Scientist: The target is a bacterial YgiT-type zinc finger domain-containing protein, with this sequence: MYGYRCEYCEGTVQSRTVKREAFKHRDGFVILEDVTIGVCDTCGNRYYSADILHTVHAVATGIKSPERTEQIPVSHLESA

The starting design is a 79-residue minibinder: GEPEEIIIEFAREFIEVMSKPSKDKHEKVEEVFKKYEGIIKEYSKDFATLFSSLLDKYEPIPSKTAEFLLKFYDYLDKQ

Predicted structure:
Amino acid sequence: MYGYRCEYCEGTVQSRTVKREAFKHRDGFVILEDVTIGVCDTCGNRYYSADILHTVHAVATGIKSPERTEQIPVSHLESA
Amino acid sequence: GEPEEIIIEFAREFIEVMSKPSKDKHEKVEEVFKKYEGIIKEYSKDFATLFSSLLDKYEPIPSKTAEFLLKFYDYLDKQ
Repeated sequence: MYGYRCEYCEGTVQSRTVKREAFKHRDGFVILEDVTIGVCDTCGNRYYSADILHTVHAVATGIKSPERTEQIPVSHLESA
Repeated sequence: GEPEEIIIEFAREFIEVMSKPSKDKHEKVEEVFKKYEGIIKEYSKDFATLFSSLLDKYEPIPSKTAEFLLKFYDYLDKQ
């Protein structure tokens, strides 16, 4: 997952464990916590393992139960 | 049969794109799926199984490519 050349620049993709990483899937988001990802030390592009993609998909489709859910605020620009 | 041969050809093209570093990998991956779109729609369960197994071989995946792959993952499940 880390120590290899970035696909976008001359930088090196380094391992980073992040507190939260959000993934767009279907009409919402799946958030993974305490997840290790790759981040290019020069351009900042992010890289994900296949296990991350499988987990995000499993949670989004209901195969894996989320540990918790969060409500997302919705508003109009002109609401009172 | 013939569907199996076409699924194998899809796998070869997908592997070729995913295995080499490229700034436009997400676009190339999308082109492969568009090329096989008709067969994918017809045999979506077979492609879902293949797609899931192929992902295991091509980590790490750039986030931009991963975004497209997650949309396609969802598309296959909804067929």

How does it sit?

Colleague: All structures and binding outcomes here are computed predictions, not measurements. The binder's fourth helix lays A66, L69, L70 and Y73 across a target surface that includes F23, Y48, L53, H54, V56 and H57. Binder I61 and S63 form backbone hydrogen bonds with target Y48 and R46, while binder K25 and D74 form salt bridges with target E7 and R26. Each trial mutates the binder and is compared with the parent, the best design so far.

Scientist: Take A48->E, in helix 3, where the alanine has no lasting contact with the target. Good idea or bad idea?

Colleague: Neither, really. Predicted binding holds steady. The glutamate only grazes target H57, and binder D77 loses its hydrogen bond to that histidine. The parent stays.

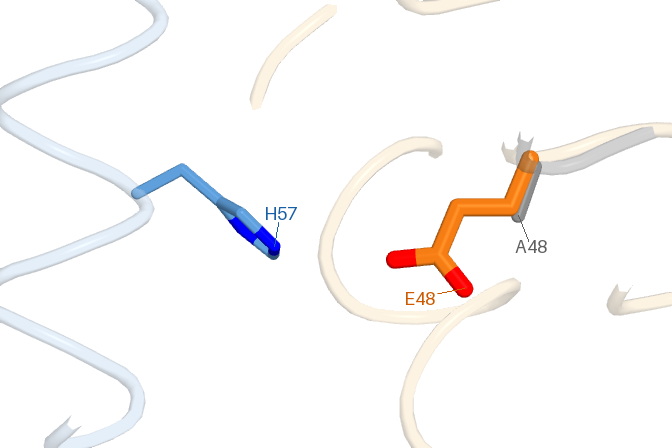
A48->E near target H57, with the old side chain gray, the new one orange and target residues blue. In every panel, a dashed line is a polar contact in that particular model; some don't hold up in repeat predictions, and the text doesn't count them.

Scientist: L69 in helix 4 rests against target L53. Choose a label for L69->H: beneficial, detrimental or neutral.

Colleague: Detrimental, as modelled. Histidine still meets target L53, but a polar ring probably suits that hydrophobic neighbor less well. Other contacts shift too, with binder P21 and K23 leaving target E7 and Y8.

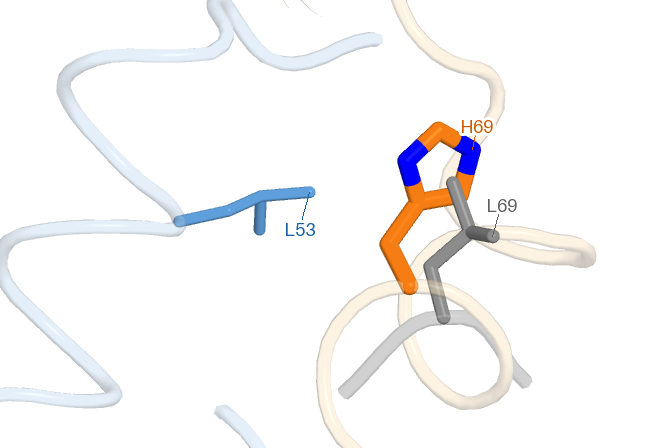
L69->H beside target L53.

Scientist: Also in helix 4, L70 nestles among target F23, H25, L53 and V56, and D77 hydrogen-bonds to target H57. Does L70->R with D77->S strengthen the hold?

Colleague: No, predicted binding gets weaker. The serine keeps the hydrogen bond, but the arginine loses target H25 and L53. A charge in that largely hydrophobic patch is the likely cost, though the mutations aren't separated.

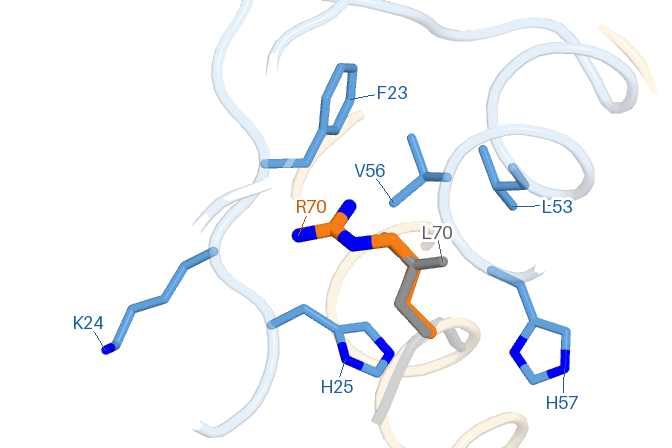
L70->R with target F23, H25, L53 and V56.

Scientist: S63 starts helix 4, against target R46 and Y48. Y73 hydrogen-bonds to target H54 and leans on both it and H57. Is S63->F with Y73->E a good idea?

Colleague: Bad idea; predicted binding drops sharply. The phenylalanine preserves the serine's contacts, while the glutamate loses target H54 altogether. I suspect the missing tyrosine ring and hydroxyl, but bulk at the helix start could hurt too.

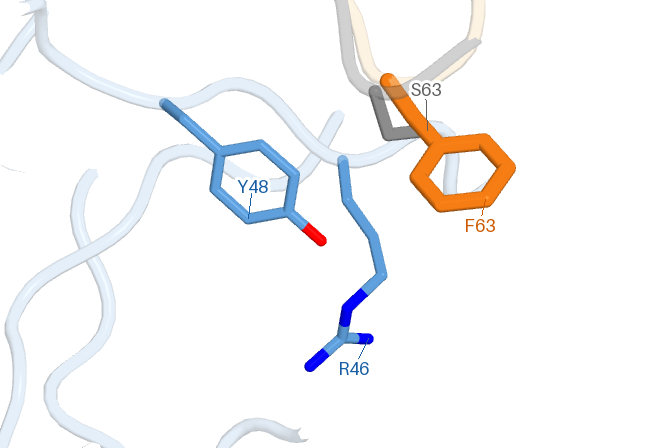
S63->F beside target R46 and Y48.

Scientist: Which label fits K64->V with L69->I, both in helix 4? The lysine brushes target Y8, and the leucine sits on target L53.

Colleague: Detrimental, by prediction. The valine still brushes target Y8, but the isoleucine hardly reaches L53, and binder Y73 stops leaning on target H54. Both new residues are beta-branched, which helices tend to disfavor, so either could contribute.

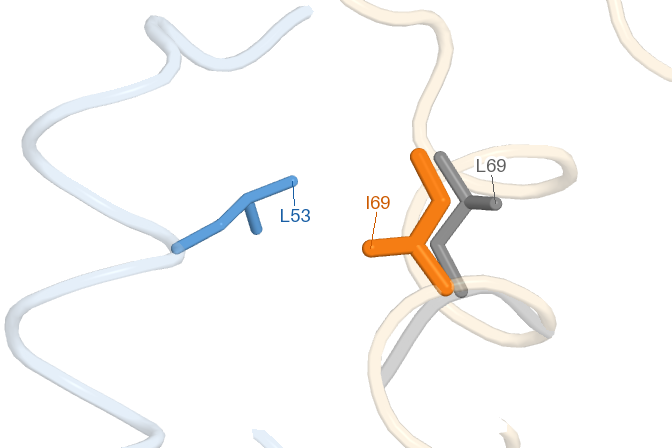
L69->I beside target L53.

Scientist: S52 in helix 3 skims target H54, and P62 in the following loop lies against target Y8 and Y47. Does S52->R with P62->Q tighten binding?

Colleague: No, predicted binding stays roughly where it was. The arginine settles against target H54, and the glutamine keeps both tyrosine contacts while hydrogen-bonding to target Y8 and N45. Exposed hydrogen bonds may gain little over those made with water.

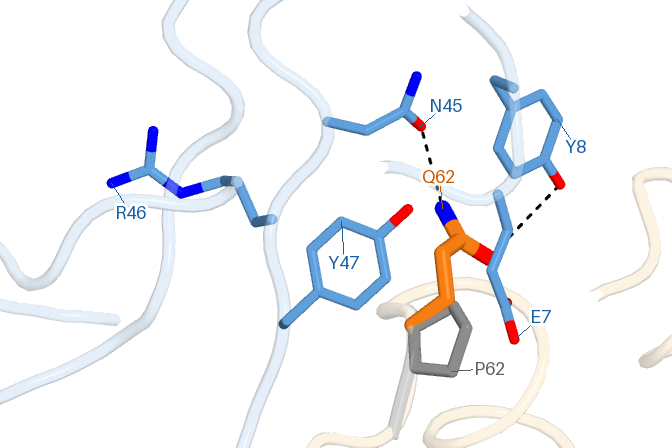
P62->Q with target Y8, N45 and Y47.

Scientist: D56 in helix 3 hydrogen-bonds to target H54 but sits near another negative charge, target D51. Is D56->K a good or bad idea?

Colleague: Neither; modelled affinity is about level. The lysine forms a salt bridge with target D51 and touches A50. However, the hydrogen bond goes, and binder L55 and Y73 no longer press against target H54. The gains and losses plausibly cancel.

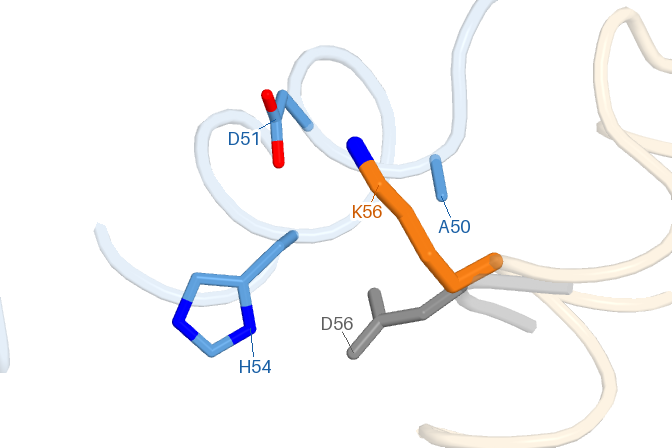
D56->K with target A50, D51 and H54.

Scientist: Loop residue E59 touches target S49 and hydrogen-bonds to the backbone of A50, while L70 fills the hydrophobic patch. Your label for E59->S with L70->D?

Colleague: Detrimental, the prediction says. The serine does much what the glutamate did. The aspartate hydrogen-bonds to target H25 but abandons F23, L53 and V56, which makes lost hydrophobic contact the likelier cause.

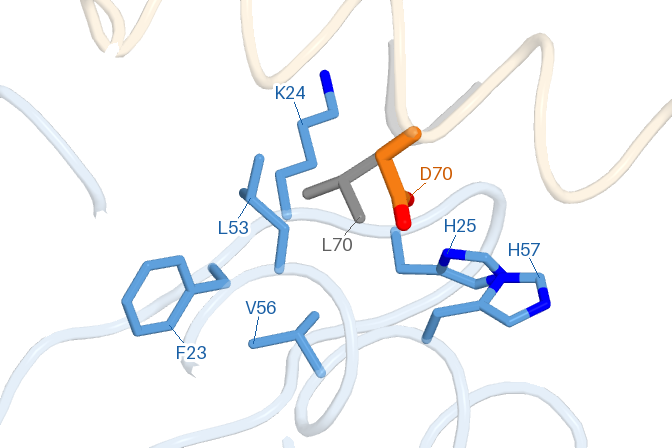
L70->D with target F23, H25, L53 and V56.

Scientist: Does D77->K improve the grip? The aspartate lies against target H57 and hydrogen-bonds to it.

Colleague: No, computed binding weakens. The lysine finds no stable partner, and binder L69 and L70 lose contacts with target L53 and H25, respectively. A long, positive side chain may be unwelcome near target R26 and H57.

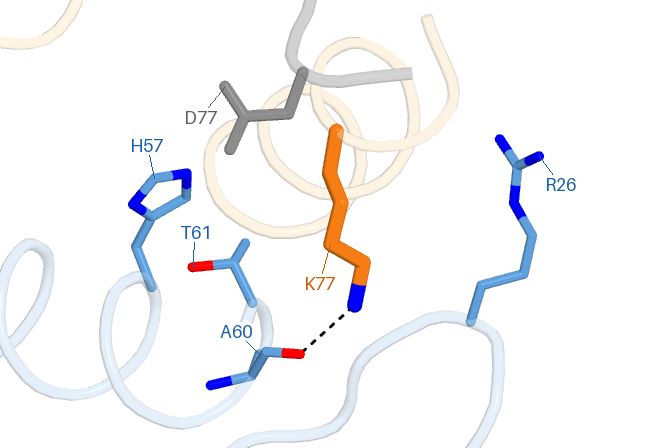
D77->K with target R26, H57 and T61.

Scientist: Next is I7->L with D56->K. I7 is in helix 1, off the interface, and D56 is the aspartate near target D51 and H54. Good idea or bad?

Colleague: Neither, with predicted binding much the same. The leucine stays clear of the target. The lysine again trades the hydrogen bond to target H54 for a salt bridge with D51, apparently an even exchange.

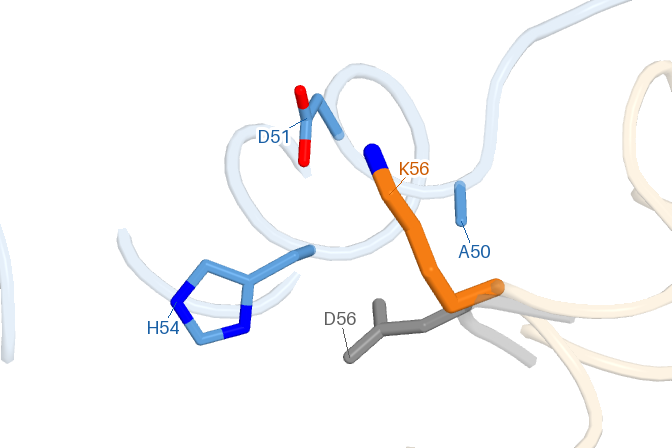
D56->K in the double mutant, with target A50, D51 and H54.

Scientist: K23, in a loop, rests on target Y8, and L70 covers target F23, L53 and V56. How would you label K23->R with L70->K?

Colleague: Detrimental in the model. The arginine adds a hydrogen bond to the backbone of target Y8. The lysine bonds to the backbone of target K24 but leaves the hydrophobic patch. Every charged replacement for L70 so far fares worse, though always alongside another mutation.

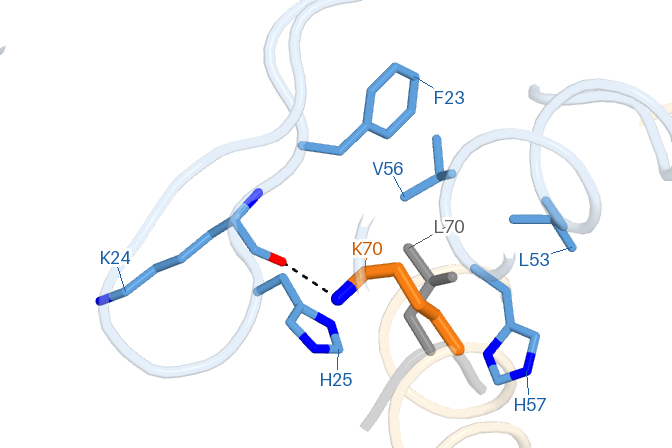
L70->K with target F23, K24, L53 and V56.

Scientist: Does A48->E with D77->S strengthen binding? The alanine makes no real target contact, and the aspartate hydrogen-bonds to target H57.

Colleague: Yes, predicted binding strengthens, and this becomes the parent. Both new residues only graze target H57, with the serine also brushing T61, and binder E59 gains contact with target A50. That hardly explains the gain. A48->E alone is neutral, so the serine or the combination seems responsible, perhaps by avoiding two acids near one histidine.

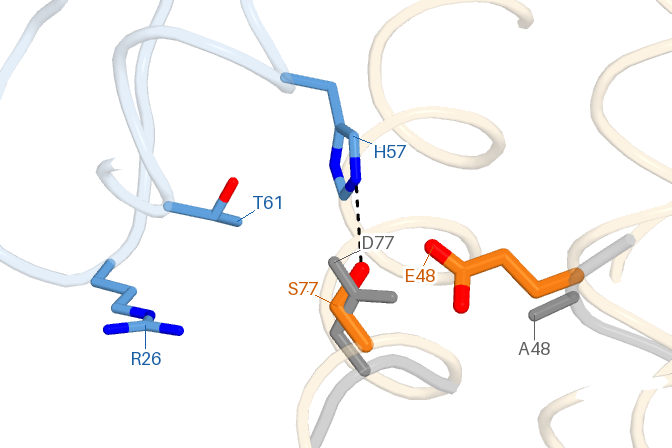
D77->S and A48->E with target R26, H57 and T61.

Scientist: On that parent, is I61->V a good idea? This loop residue pairs its backbone with that of target Y48.

Colleague: Neither good nor bad; expected affinity holds. The backbone bond survives, which probably lets a slightly smaller side chain serve. Binder E59 shifts from target S49 and A50 toward Y4. The parent keeps its isoleucine.

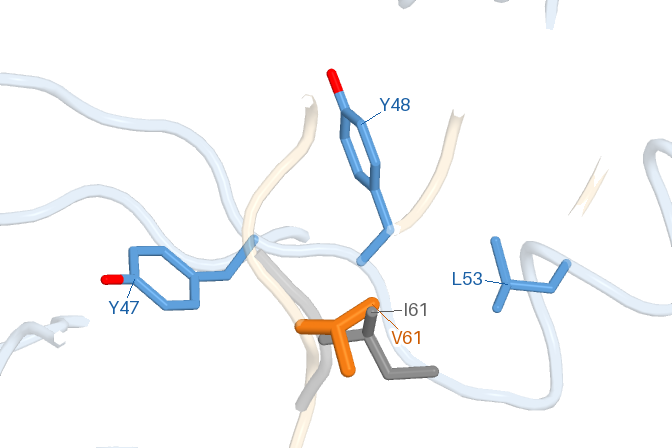
I61->V with target Y47, Y48 and L53.

Scientist: Label I61->A with D74->E. I61 makes that backbone bond, and D74 in helix 4 touches target H25 and forms a salt bridge with R26.

Colleague: Detrimental, as computed. The alanine keeps the backbone bond. The glutamate loses target H25 and the salt bridge, bonding to the backbone of R26 instead. Either those losses or the much smaller side chain at binder position 61 could be responsible.

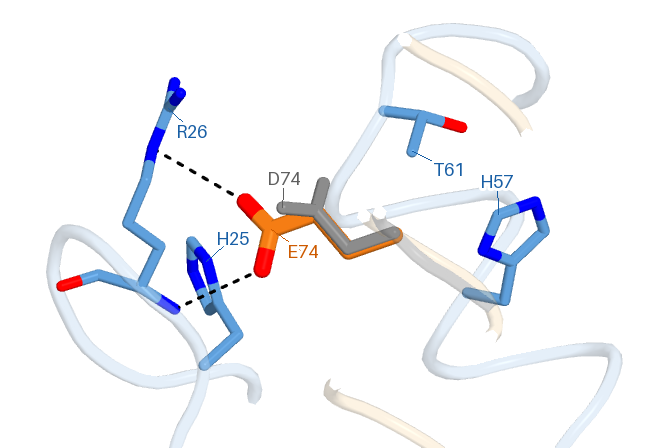
D74->E with target H25 and R26.

Scientist: Y73 spans target H54 and H57, and K78, at the end of helix 4, lies against the similarly charged target R26. Does Y73->H with K78->L help the binder hold on?

Colleague: No, predicted binding falls. The leucine removes the like-charge pairing and still touches target R26. The histidine hydrogen-bonds to target H57 but loses H54, as glutamate does at this position. That points toward the tyrosine's reach, without isolating it.

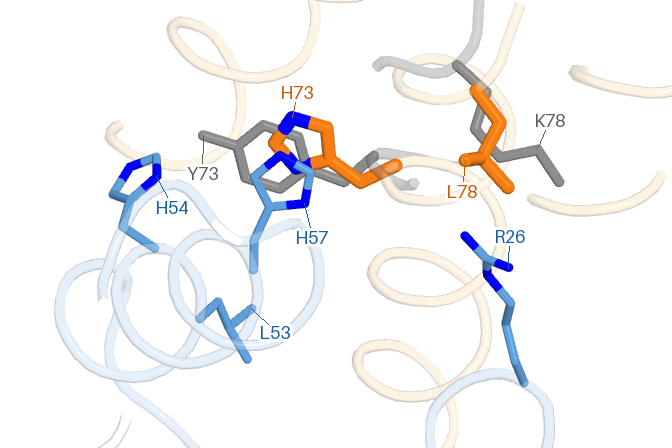
Y73->H and K78->L with target R26, H54 and H57.

Scientist: Y58 in helix 3 has no persistent contact with the target. Y58->V: good idea or bad idea?

Colleague: Good idea; predicted affinity rises, and this is the new parent. The valine doesn't touch the target either, but binder S52 gains a backbone hydrogen bond to target H54, and binder L70 regains contact with target F23. The effect looks indirect, perhaps a change in how the helices settle.

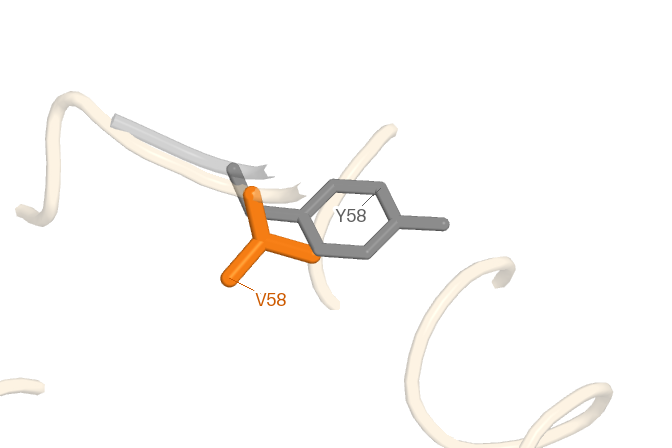
Y58->V, with no target residue close enough to be drawn.

Scientist: What label goes on L69->V with D74->E? The leucine meets target L53, and the aspartate touches target H25 and pairs with R26.

Colleague: Neutral, by prediction, so the parent stays. The valine scarcely reaches target L53, and the glutamate touches R26 without a salt bridge. Binder I61 now meets target L53 and may compensate, although binder L55 loses it. Evidently neither L69 nor the salt bridge is indispensable here.

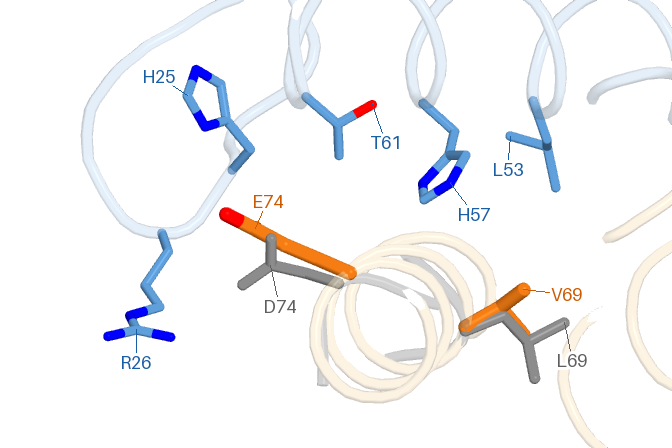
D74->E and L69->V with target H25, R26 and L53.

Scientist: Which design comes out best overall?

Colleague: The one carrying A48->E, Y58->V and D77->S. It is predicted to bind far better than the start, with a confidently modelled interface. Its sequence is: GEPEEIIIEFAREFIEVMSKPSKDKHEKVEEVFKKYEGIIKEYSKDFETLFSSLLDKVEPIPSKTAEFLLKFYDYLSKQ

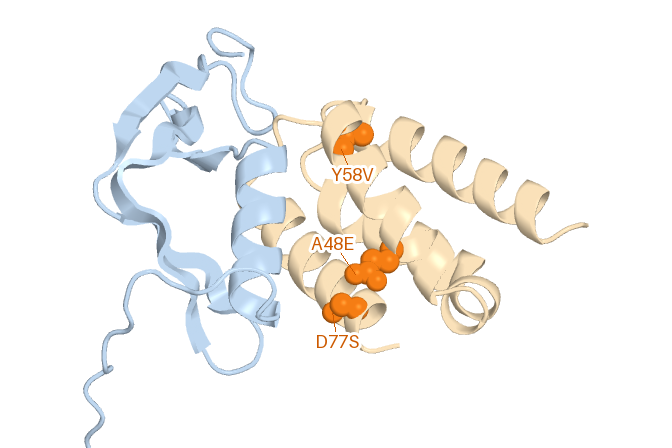
The final complex, with the target pale blue, the binder pale orange and the side chains that differ from the start as orange spheres.

Scientist: So what does this target want from a binder?

Colleague: The predictions favor a hydrophobic face on helix 4, with binder L70 against target F23, L53 and V56, and binder A66 and L69 beside target L53. Binder Y73 supplies a ring and a hydrogen bond at target H54, while also covering H57. Binder I61 and S63 anchor the backbone to target Y48 and R46, and valine also serves at binder position 61.

Around that core, they favor a small serine at binder position 77 together with glutamate at 48, and valine over tyrosine at 58, off the interface. Aspartate is a reasonable choice at binder position 74, facing target R26.

They argue against histidine at binder position 69 and lysine at 77. On evidence from paired mutations, they also discourage a charge at 70 or a shorter polar residue at 73. New salt bridges and hydrogen bonds at the rim bring little predicted benefit by themselves, so preserve the hydrophobic contacts first.